# Mutations in an antibody Fv against a Bacteroides PqqD family protein

The target was a PqqD family protein from Bacteroides.

Target sequence: MKIKQGFILHRIGDDYIIMQDGSSNVDFSKVISLNQTSAMLWQEIENKEFDTDSVTEALTSRYDVDNESARRDAQKFIDSLDREGIIE

Starting Fv, with VH and VL each numbered sequentially: VH: QVQLQQSGPRLVRPSQTLSLTCAISGDSVTTDLIAWSWIRQSPSRGLEWLGRTYYNSKWNNDYAVSVKSRITVNPDTSRNQFTLQLNSVTPEDTALYYCARGSIAKMAFEIWGQGTLVTVSS VL: QSALTQPASVSGSPGQSITISCTGTSSNVGYRDFVSWYQQHPDKAPKVLLYEVSKRASGVSSRFSGSKSGNTASLTISGLQAEDQADYHCSSIASGNQMVFGGGTKLTVL

Predicted starting complex, target first:
């Protein structure tokens, strides 16, 4: 799996969003709000090939979380990006 | 601390242009991904979002479908403010007008101006 | 009239809990989790209470909580106090980069 080109993480104060930068108006139906953990996961994957295993490792390497819980969270994160049409 | 201060005429004649100004203190109108909106309130229609301007790579606008043919919202970076122009007004445009600030991350109106009651009448 | 339907009025006694509904469609409330709630006292500008359905704005009491199911969002106020007497408005993102409001609810505290 890979992130489509043009999707950029923005920090606005203490908030994080993903949106498609470009020459047209922002499509507010496609703005995705992220918490700090999800923003970290985005930074791990935005420029490389990834799968559920690599996202799981990003969680277990940074947080005190068991592998089963991390895998569920990783899959939820990937599913949310897939629903938004961000993954290719 | 961010504050919004509104100014503009309170009486406008039918067919004229309603023009309002919202001055910003404690923030810059050019702050990336901050929406600067106009909202109005009347007894018959309640709160009604009219439109916004925001900077992201360029200046962008979104306008409510109901007024899109008559409305312009512009930043004024030299005075750190933004403006509303509503053309060809009728008595139905009589309302209490608010400016508001909101982060695109929240899609909400976090900071409001004090309100300006505008009457459209002969 | 307004794109989102709220009850015109609600009442409660001090210390009780009340819930205000905000019903839209799959094109607005059911579209994204960008629903916000505002409190408005007489002759004052609205003040944001909640954003993103259930997140409290800075300085807002935990007595205010929010939820959403399908096309209906709800604001719950627990431990009603006299100062809670005000108008309450919901807002949502809608398709086509629109923002829409409910018609407002007048809360009376007995």
């Amino acid at each position: 799996m890979k992130i489509k080109q043009g999707f950029i993480l923005h920090r606005i104060g203490d908030d994080y969003i993903i949106m498609q930068d470009g020459s047209s108006n922002v499509d507010f139906s496609k703005v995705i709000s992220l918490n700090q953990t999800s923003a970290m996961l985005w930074q791990e994957i935005e420029n490389k090939e990834f799968d559920t295993d690599s996202v799981t490792e990003a969680l277990t390497s940074r947080y005190d979380v068991d592998n089963e819980s991390a895998r569920r969270d990783a899959q939820k994160f990937i599913d949310s990006l897939d629903r938004e049409g961000i993954i290719e | 601390q961010v504050q919004l201060q509104q100014s503009g005429p309170r009486l406008v004649r039918p067919s004229q242009t309603l023009s309002l100004t919202c001055a910003i203190s404690g923030d810059s109108v050019t702050t990336d991904l901050i929406a600067w909106s106009w909202i109005r309130q009347s007894p018959s229609r309640g709160l009604e979002w009219l439109g916004r301007t925001y900077y992201n790579s360029k200046w962008n606008n979104d306008y409510a479908v109901s007024v899109k043919s008559r409305i312009t919202v512009n930043p004024d970076t030299s005075r750190n403010q933004f403006t509303l122009q509503l053309n060809s007004v009728t008595p139905e445009d009589t309302a209490l007008y608010y400016c508001a600030r909101g982060s695109i991350a929240k899609m909400a109106f976090e900071i409001w101006g004090q309100g300006t009651l505008v009457t459209v009448s002969s | 009239q307004s794109a989102l339907t709220q009850p015109a009025s609600v009442s409660g006694s001090p210390g009780q809990s009340i819930t205000i509904s905000c019903t839209g469609t799959s094109s607005n409330v059911g579209y994204r989790d960008f629903v916000s709630w505002y409190q408005q006292h007489p002759d004052k500008a609205p003040k944001v209470l909640l954003y993103e359905v259930s997140k409290r704005a800075s300085g807002v009491s935990s007595r205010f909580s929010g939820s959403k199911s399908g096309n209906t969002a709800s604001l719950t106020i627990s431990g009603l106090q006299a100062e809670d007497q005000a108008d309450y408005h919901c807002s949502s993102i809608a398709s086509g980069n629109q923002m829409v409001f409910g018609g407002g609810t007048k809360l009376t505290v007995l």

Every structure and every statement about binding here came from prediction, not from measurement.

1. The first round changed VH Ala105, a CDR-H3 residue resting against target Asp15, to Ile. Predicted affinity fell sharply, and the starting sequence remained the parent. The mutant could not be placed reliably on the target, so crowding by the larger, branched side chain was only a plausible guess.

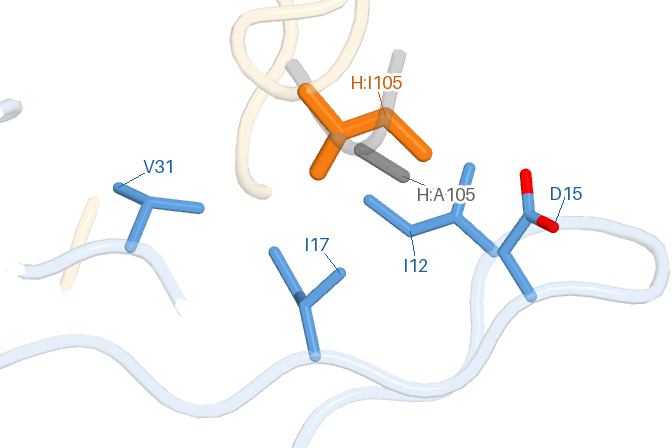
VH Ala105 to Ile, with the old side chain in gray, the new one in orange, and target Ile12, Asp15, Ile17 and Val31 in blue. Dashes in these pictures mark polar contacts in a single prediction; the description keeps to bonds found in a majority of the models.

2. In CDR-H2, VH Asn56, which only grazed target Met19 and Val26, was mutated to Tyr. Predicted affinity rose, and the variant became the parent sequence. The Tyr hydrogen-bonded to target His10 and the Gln20 backbone, and lay against His10, Val26 and the stretch from Met19 to Gly22. In this background its longer reach probably outweighed a cost nearby, where VH Tyr54 lost its contact and backbone hydrogen bond with target Val26.

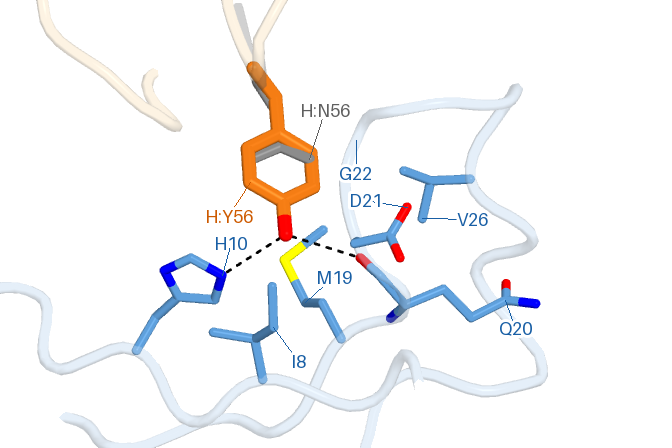
VH Asn56 to Tyr, shown with target His10, Met19, Gln20, Asp21, Gly22 and Val26.

3. VL Phe34 to Arg replaced a CDR-L1 ring that made only glancing contact with target Val31. The mutation was predicted to be advantageous and was carried forward. The Arg formed hydrogen bonds to the target's Val31 backbone and to Ser33, suggesting that this strand offered more to a long hydrogen-bond donor than to a nonpolar ring.

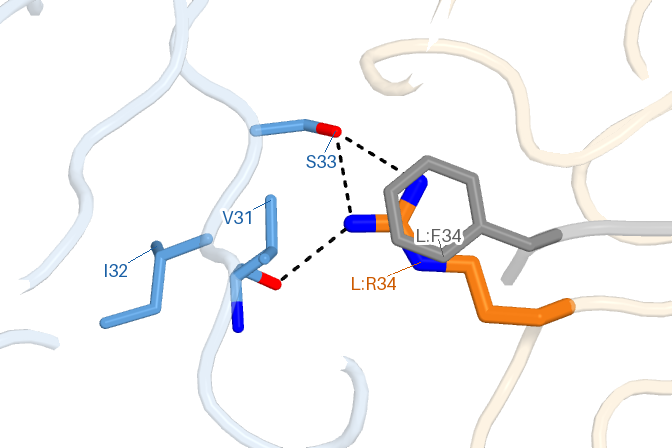
VL Phe34 to Arg beside target Val31, Ile32 and Ser33.

4. This round combined VH Leu33 to Phe with VH Ser103 to Met. The Leu, in CDR-H1, sat against target His10, Ile12 and Met19, while the Ser, in CDR-H3, brushed target Ile12 and Asp15. Predicted affinity fell, and neither mutation was kept. Both new side chains reached further, the Phe adding target Ile17 and Phe28 and the Met spanning target Ile12, Asp15, Ile17 and Ser33. However, the Fv shifted, separating VH Arg52 from target Phe28 and VH Tyr56 from target His10. The combined bulk may have displaced better interactions than it created.

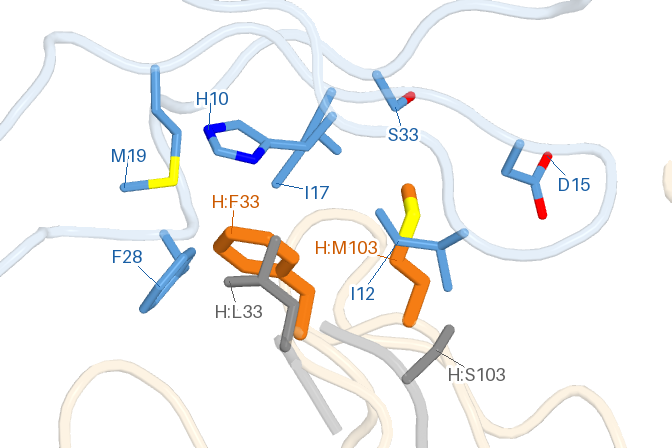
VH Leu33 to Phe and VH Ser103 to Met, with target His10, Ile12, Asp15, Ile17, Met19, Phe28 and Ser33.

5. VH Tyr54, which leaned on target Phe28 from CDR-H2, became Trp. The change was predicted to be tolerated without benefit, so the parent kept Tyr. The indole stayed on target Phe28 and extended to Met19 and Val26. There appeared to be room for a larger ring but little reward for filling it.

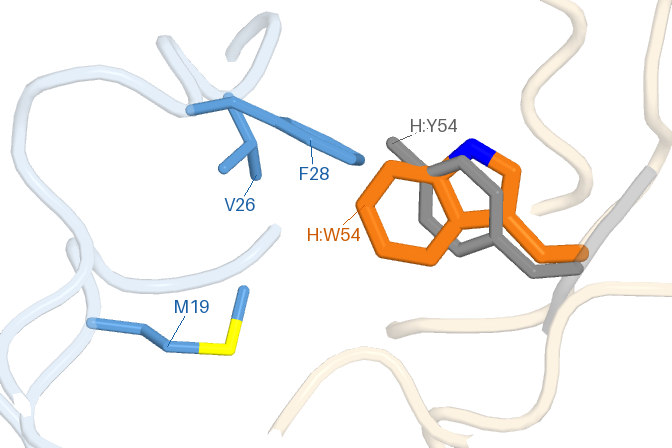
VH Tyr54 to Trp near target Met19, Val26 and Phe28.

6. VH Leu33 to Ser shortened the side chain that covered target His10, Ile12 and Met19. This was predicted to be severely damaging, and Leu stayed. Of those partners the Ser reached only Ile12. A small polar residue probably left this largely hydrophobic patch of the target's strands poorly buried.

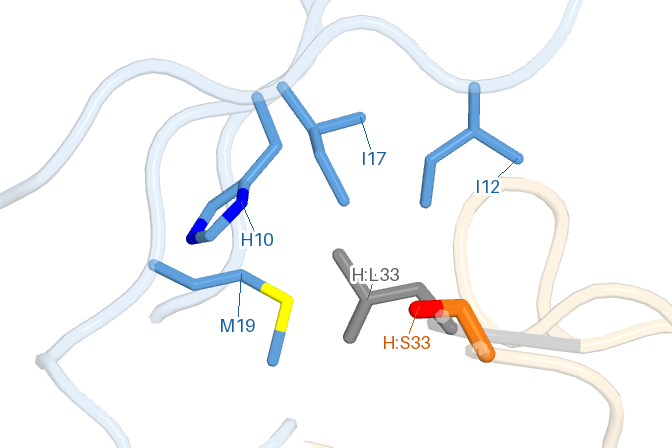
VH Leu33 to Ser, with target His10, Ile12, Ile17 and Met19.

7. Next, VH Lys58 in CDR-H2, loosely in touch with target Gly22, Ser24 and Asn25, was changed to Arg. Predicted affinity held level, and the mutation was not adopted. The Arg donated a hydrogen bond to the backbone of target Gly22, but on a loop such a bond may have been worth little more than the bond to water it replaced.

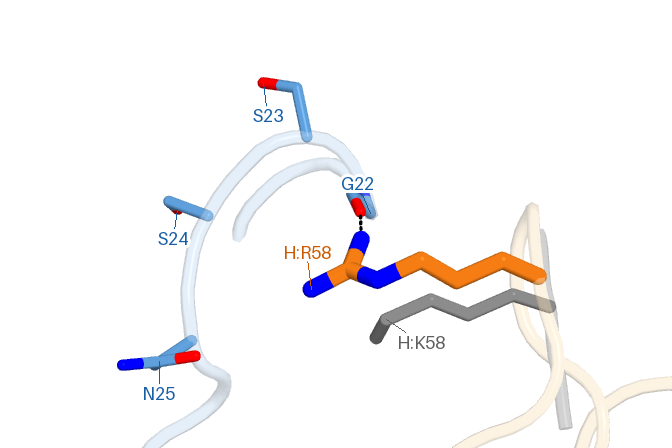
VH Lys58 to Arg alongside target Gly22, Ser23, Ser24 and Asn25.

8. VH Asp32 to Leu was paired with VL Asn97 to Phe. The Asp had no persistent target contact, while the Asn, in CDR-L3, hydrogen-bonded to the backbone of target Val26 and Phe28 and lay against Phe28. Predicted affinity fell steeply, and the pair was discarded. No dependable model of the complex emerged. Phe could not have supplied the amide's hydrogen bonds, which made it the likelier cause, although an effect of the VH mutation on CDR-H1 could not be excluded.

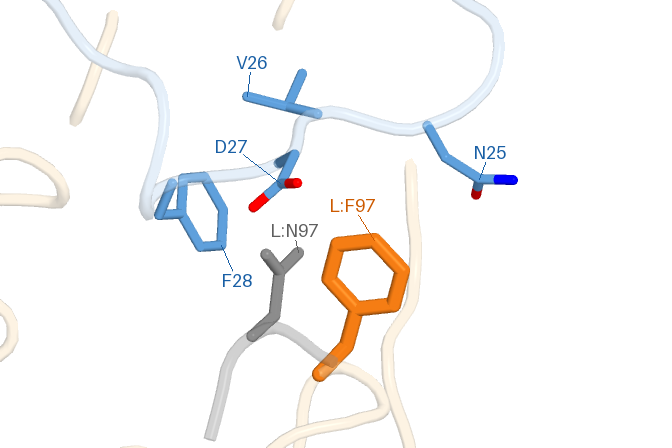
VL Asn97 to Phe, with target Asn25, Val26, Asp27 and Phe28.

9. VH Lys106, the CDR-H3 residue salt-bridged to target Asp15, was mutated to Arg. With a rise in predicted affinity, this variant took over as the parent sequence. The Arg preserved the salt bridge and also settled against target Asp15. Its broad, flat guanidinium group probably fitted the carboxylate better than the Lys amine had.

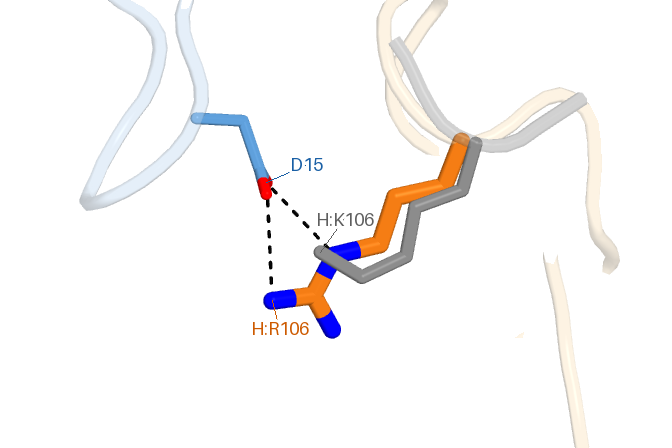
VH Lys106 to Arg next to target Asp15.

10. VL Tyr31 to Asp removed a CDR-L1 ring that lay against target Ser29. The prediction was essentially unchanged, and the parent stood. The Asp made no lasting contact with the target, while VL Ile93 came up against target Phe28. Either the ring had contributed little or the new contact made up for it.

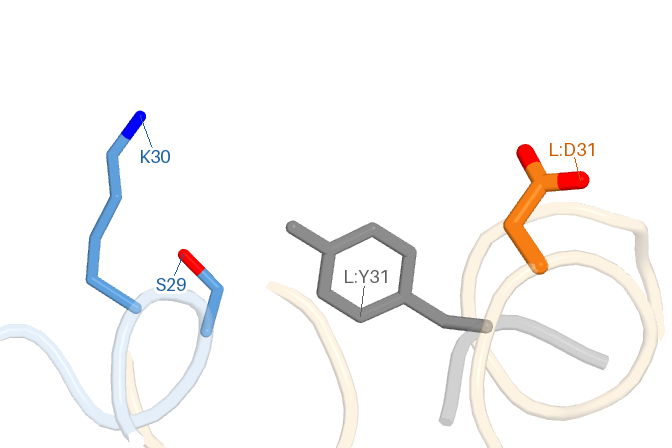
VL Tyr31 to Asp, shown with target Ser29 and Lys30.

11. Within CDR-H3, VH Ile104 to Met and VH Met107 to Tyr were made together. Both original residues touched target Phe28, and VH Met107 also touched target Val31. The combination was predicted to be highly damaging and was dropped. The new Met reached target Met19 as well as Phe28, and the Tyr kept its predecessor's partners while hydrogen-bonding to the target Phe28 backbone. VL Arg32 gained a bond to the target Val31 backbone, but VL Arg34 lost its bond to target Ser33. These contacts did not readily explain so large a loss, and neither mutation was tested alone.

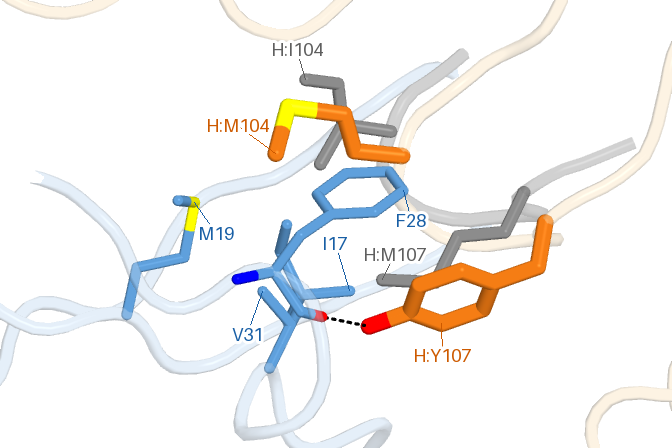
VH Ile104 to Met and VH Met107 to Tyr, with target Ile17, Met19, Phe28 and Val31.

12. VH Tyr54, still resting on target Phe28, was changed to Leu. Predicted affinity hardly moved, and Tyr was retained. The Leu held on to target Phe28, which gained VH Tyr56 and VH Asn60 as neighbors and lost VH Arg52. With Tyr, Trp and Leu all faring alike, hydrophobic contact seemed sufficient here, at least while VH position 56 was Tyr.

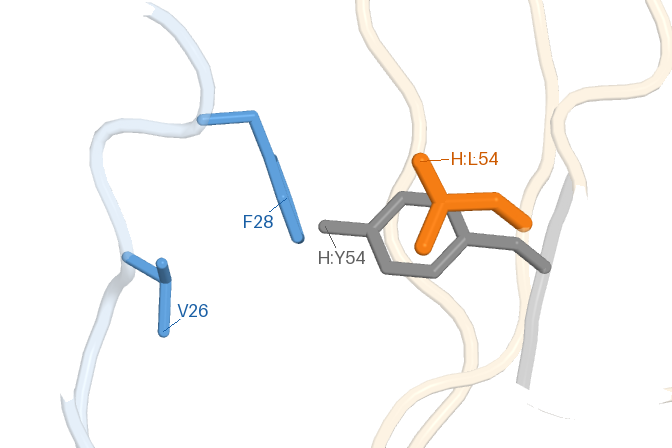
VH Tyr54 to Leu beside target Val26 and Phe28.

13. VL Tyr31 to Phe took the hydroxyl off the ring that touched target Ser29. This was predicted to be tolerated but no better, leaving the parent as it was. The Phe maintained the contact, although VL Arg32 no longer lay against target Ser29. The hydroxyl appeared dispensable.

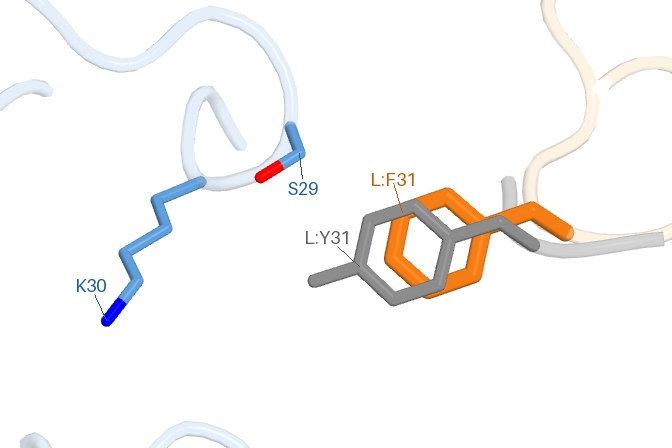
VL Tyr31 to Phe near target Ser29 and Lys30.

14. VH Ser103 to Asp was combined with VH Ala105 to Val. The Ser skimmed target Ile12 and Asp15, and the Ala sat against target Asp15 and Ile17. A large fall in predicted affinity ruled the pair out. The new Asp touched target Ile12, and the Val met target Ile12, Ile17 and Val31 but not Asp15. VH Arg106 lost its close packing with target Asp15, VH Leu33 with target Met19, and VH Arg52 with target Phe28. Repulsion between the new carboxylate and target Asp15 was one possible cause. Another, consistent with round 1, was a poor fit for branched side chains at VH position 105.

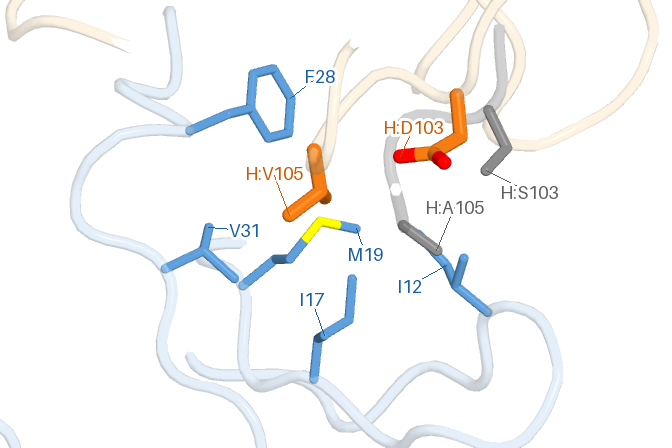
VH Ser103 to Asp and VH Ala105 to Val, with the old binder superposed on the new pose and target Ile12, Ile17, Met19, Phe28 and Val31 drawn.

15. VH Tyr56 to Asn, a return to the starting residue, was made along with VL Tyr31 to Leu. The VH Tyr hydrogen-bonded to target His10 and the Gln20 backbone and contacted His10, Met19 and Val26, while the VL Tyr touched target Ser29. Predicted affinity rose, and both mutations were kept. The Leu remained against target Ser29, the Asn lay against target Ser24 and bonded to its backbone, and VH Tyr54 recovered its contact and backbone hydrogen bond with target Val26. CDR-H2 thus seemed to have alternative ways of holding the target. Since round 2 had favored Tyr, the preference may have depended on the surrounding sequence, or the Leu may have supplied the gain. This round could not separate the two.

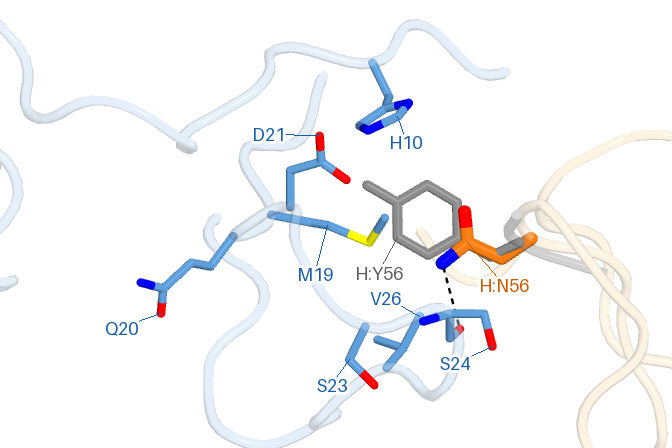
VH Tyr56 to Asn, with target His10, Met19, Gln20, Asp21, Ser23, Ser24 and Val26.

The round 15 variant was the best overall, with a confidently modelled interface and a predicted affinity far above that of the start. Its net mutations were VH Lys106 to Arg, VL Tyr31 to Leu and VL Phe34 to Arg.

Final sequence: VH: QVQLQQSGPRLVRPSQTLSLTCAISGDSVTTDLIAWSWIRQSPSRGLEWLGRTYYNSKWNNDYAVSVKSRITVNPDTSRNQFTLQLNSVTPEDTALYYCARGSIARMAFEIWGQGTLVTVSS VL: QSALTQPASVSGSPGQSITISCTGTSSNVGLRDRVSWYQQHPDKAPKVLLYEVSKRASGVSSRFSGSKSGNTASLTISGLQAEDQADYHCSSIASGNQMVFGGGTKLTVL

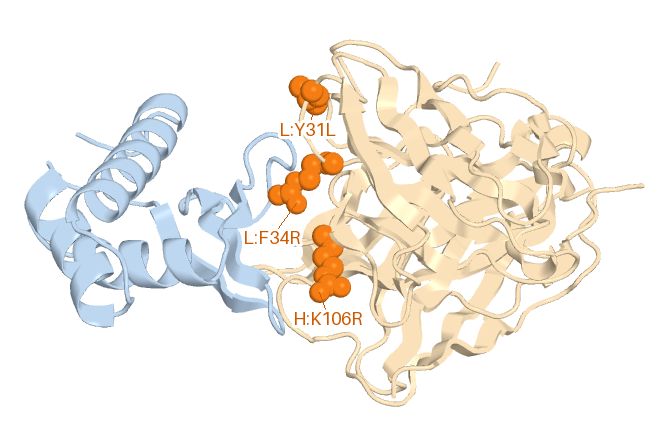
The whole final complex, with the target in pale blue, the Fv in pale orange and the side chains that differ from the start as orange spheres.

The predictions favored a binder that surrounded target Phe28, here with VH Arg52, Tyr54, Ile104 and Met107, while the amide of VL Asn97 bonded to the backbone of the same loop. On the target's strands they favored a medium-sized hydrophobic residue, VH Leu33, over His10, Ile12 and Met19, and a small one, VH Ala105, beside Asp15. The clearest single gains that lasted came from Arg at VH position 106, paired with target Asp15, and Arg at VL position 34, bonded to target Ser33 and the Val31 backbone. VL Arg32 also bridged to target Glu84, though it was never varied.

VH positions 54 and 58 and VL position 31 were permissive, and both Tyr and Asn at VH position 56 appeared in variants with improved predicted affinity. The predictions argued directly against Ser at VH position 33 and Ile at VH position 105. On the weaker evidence of paired mutations, they also discouraged extra bulk at VH position 33 and CDR-H3 positions 103, 105 and 107, an acidic residue near target Asp15, and loss of the VL Asn97 amide. Added contacts alone were a poor guide to predicted affinity, especially when existing ones were given up.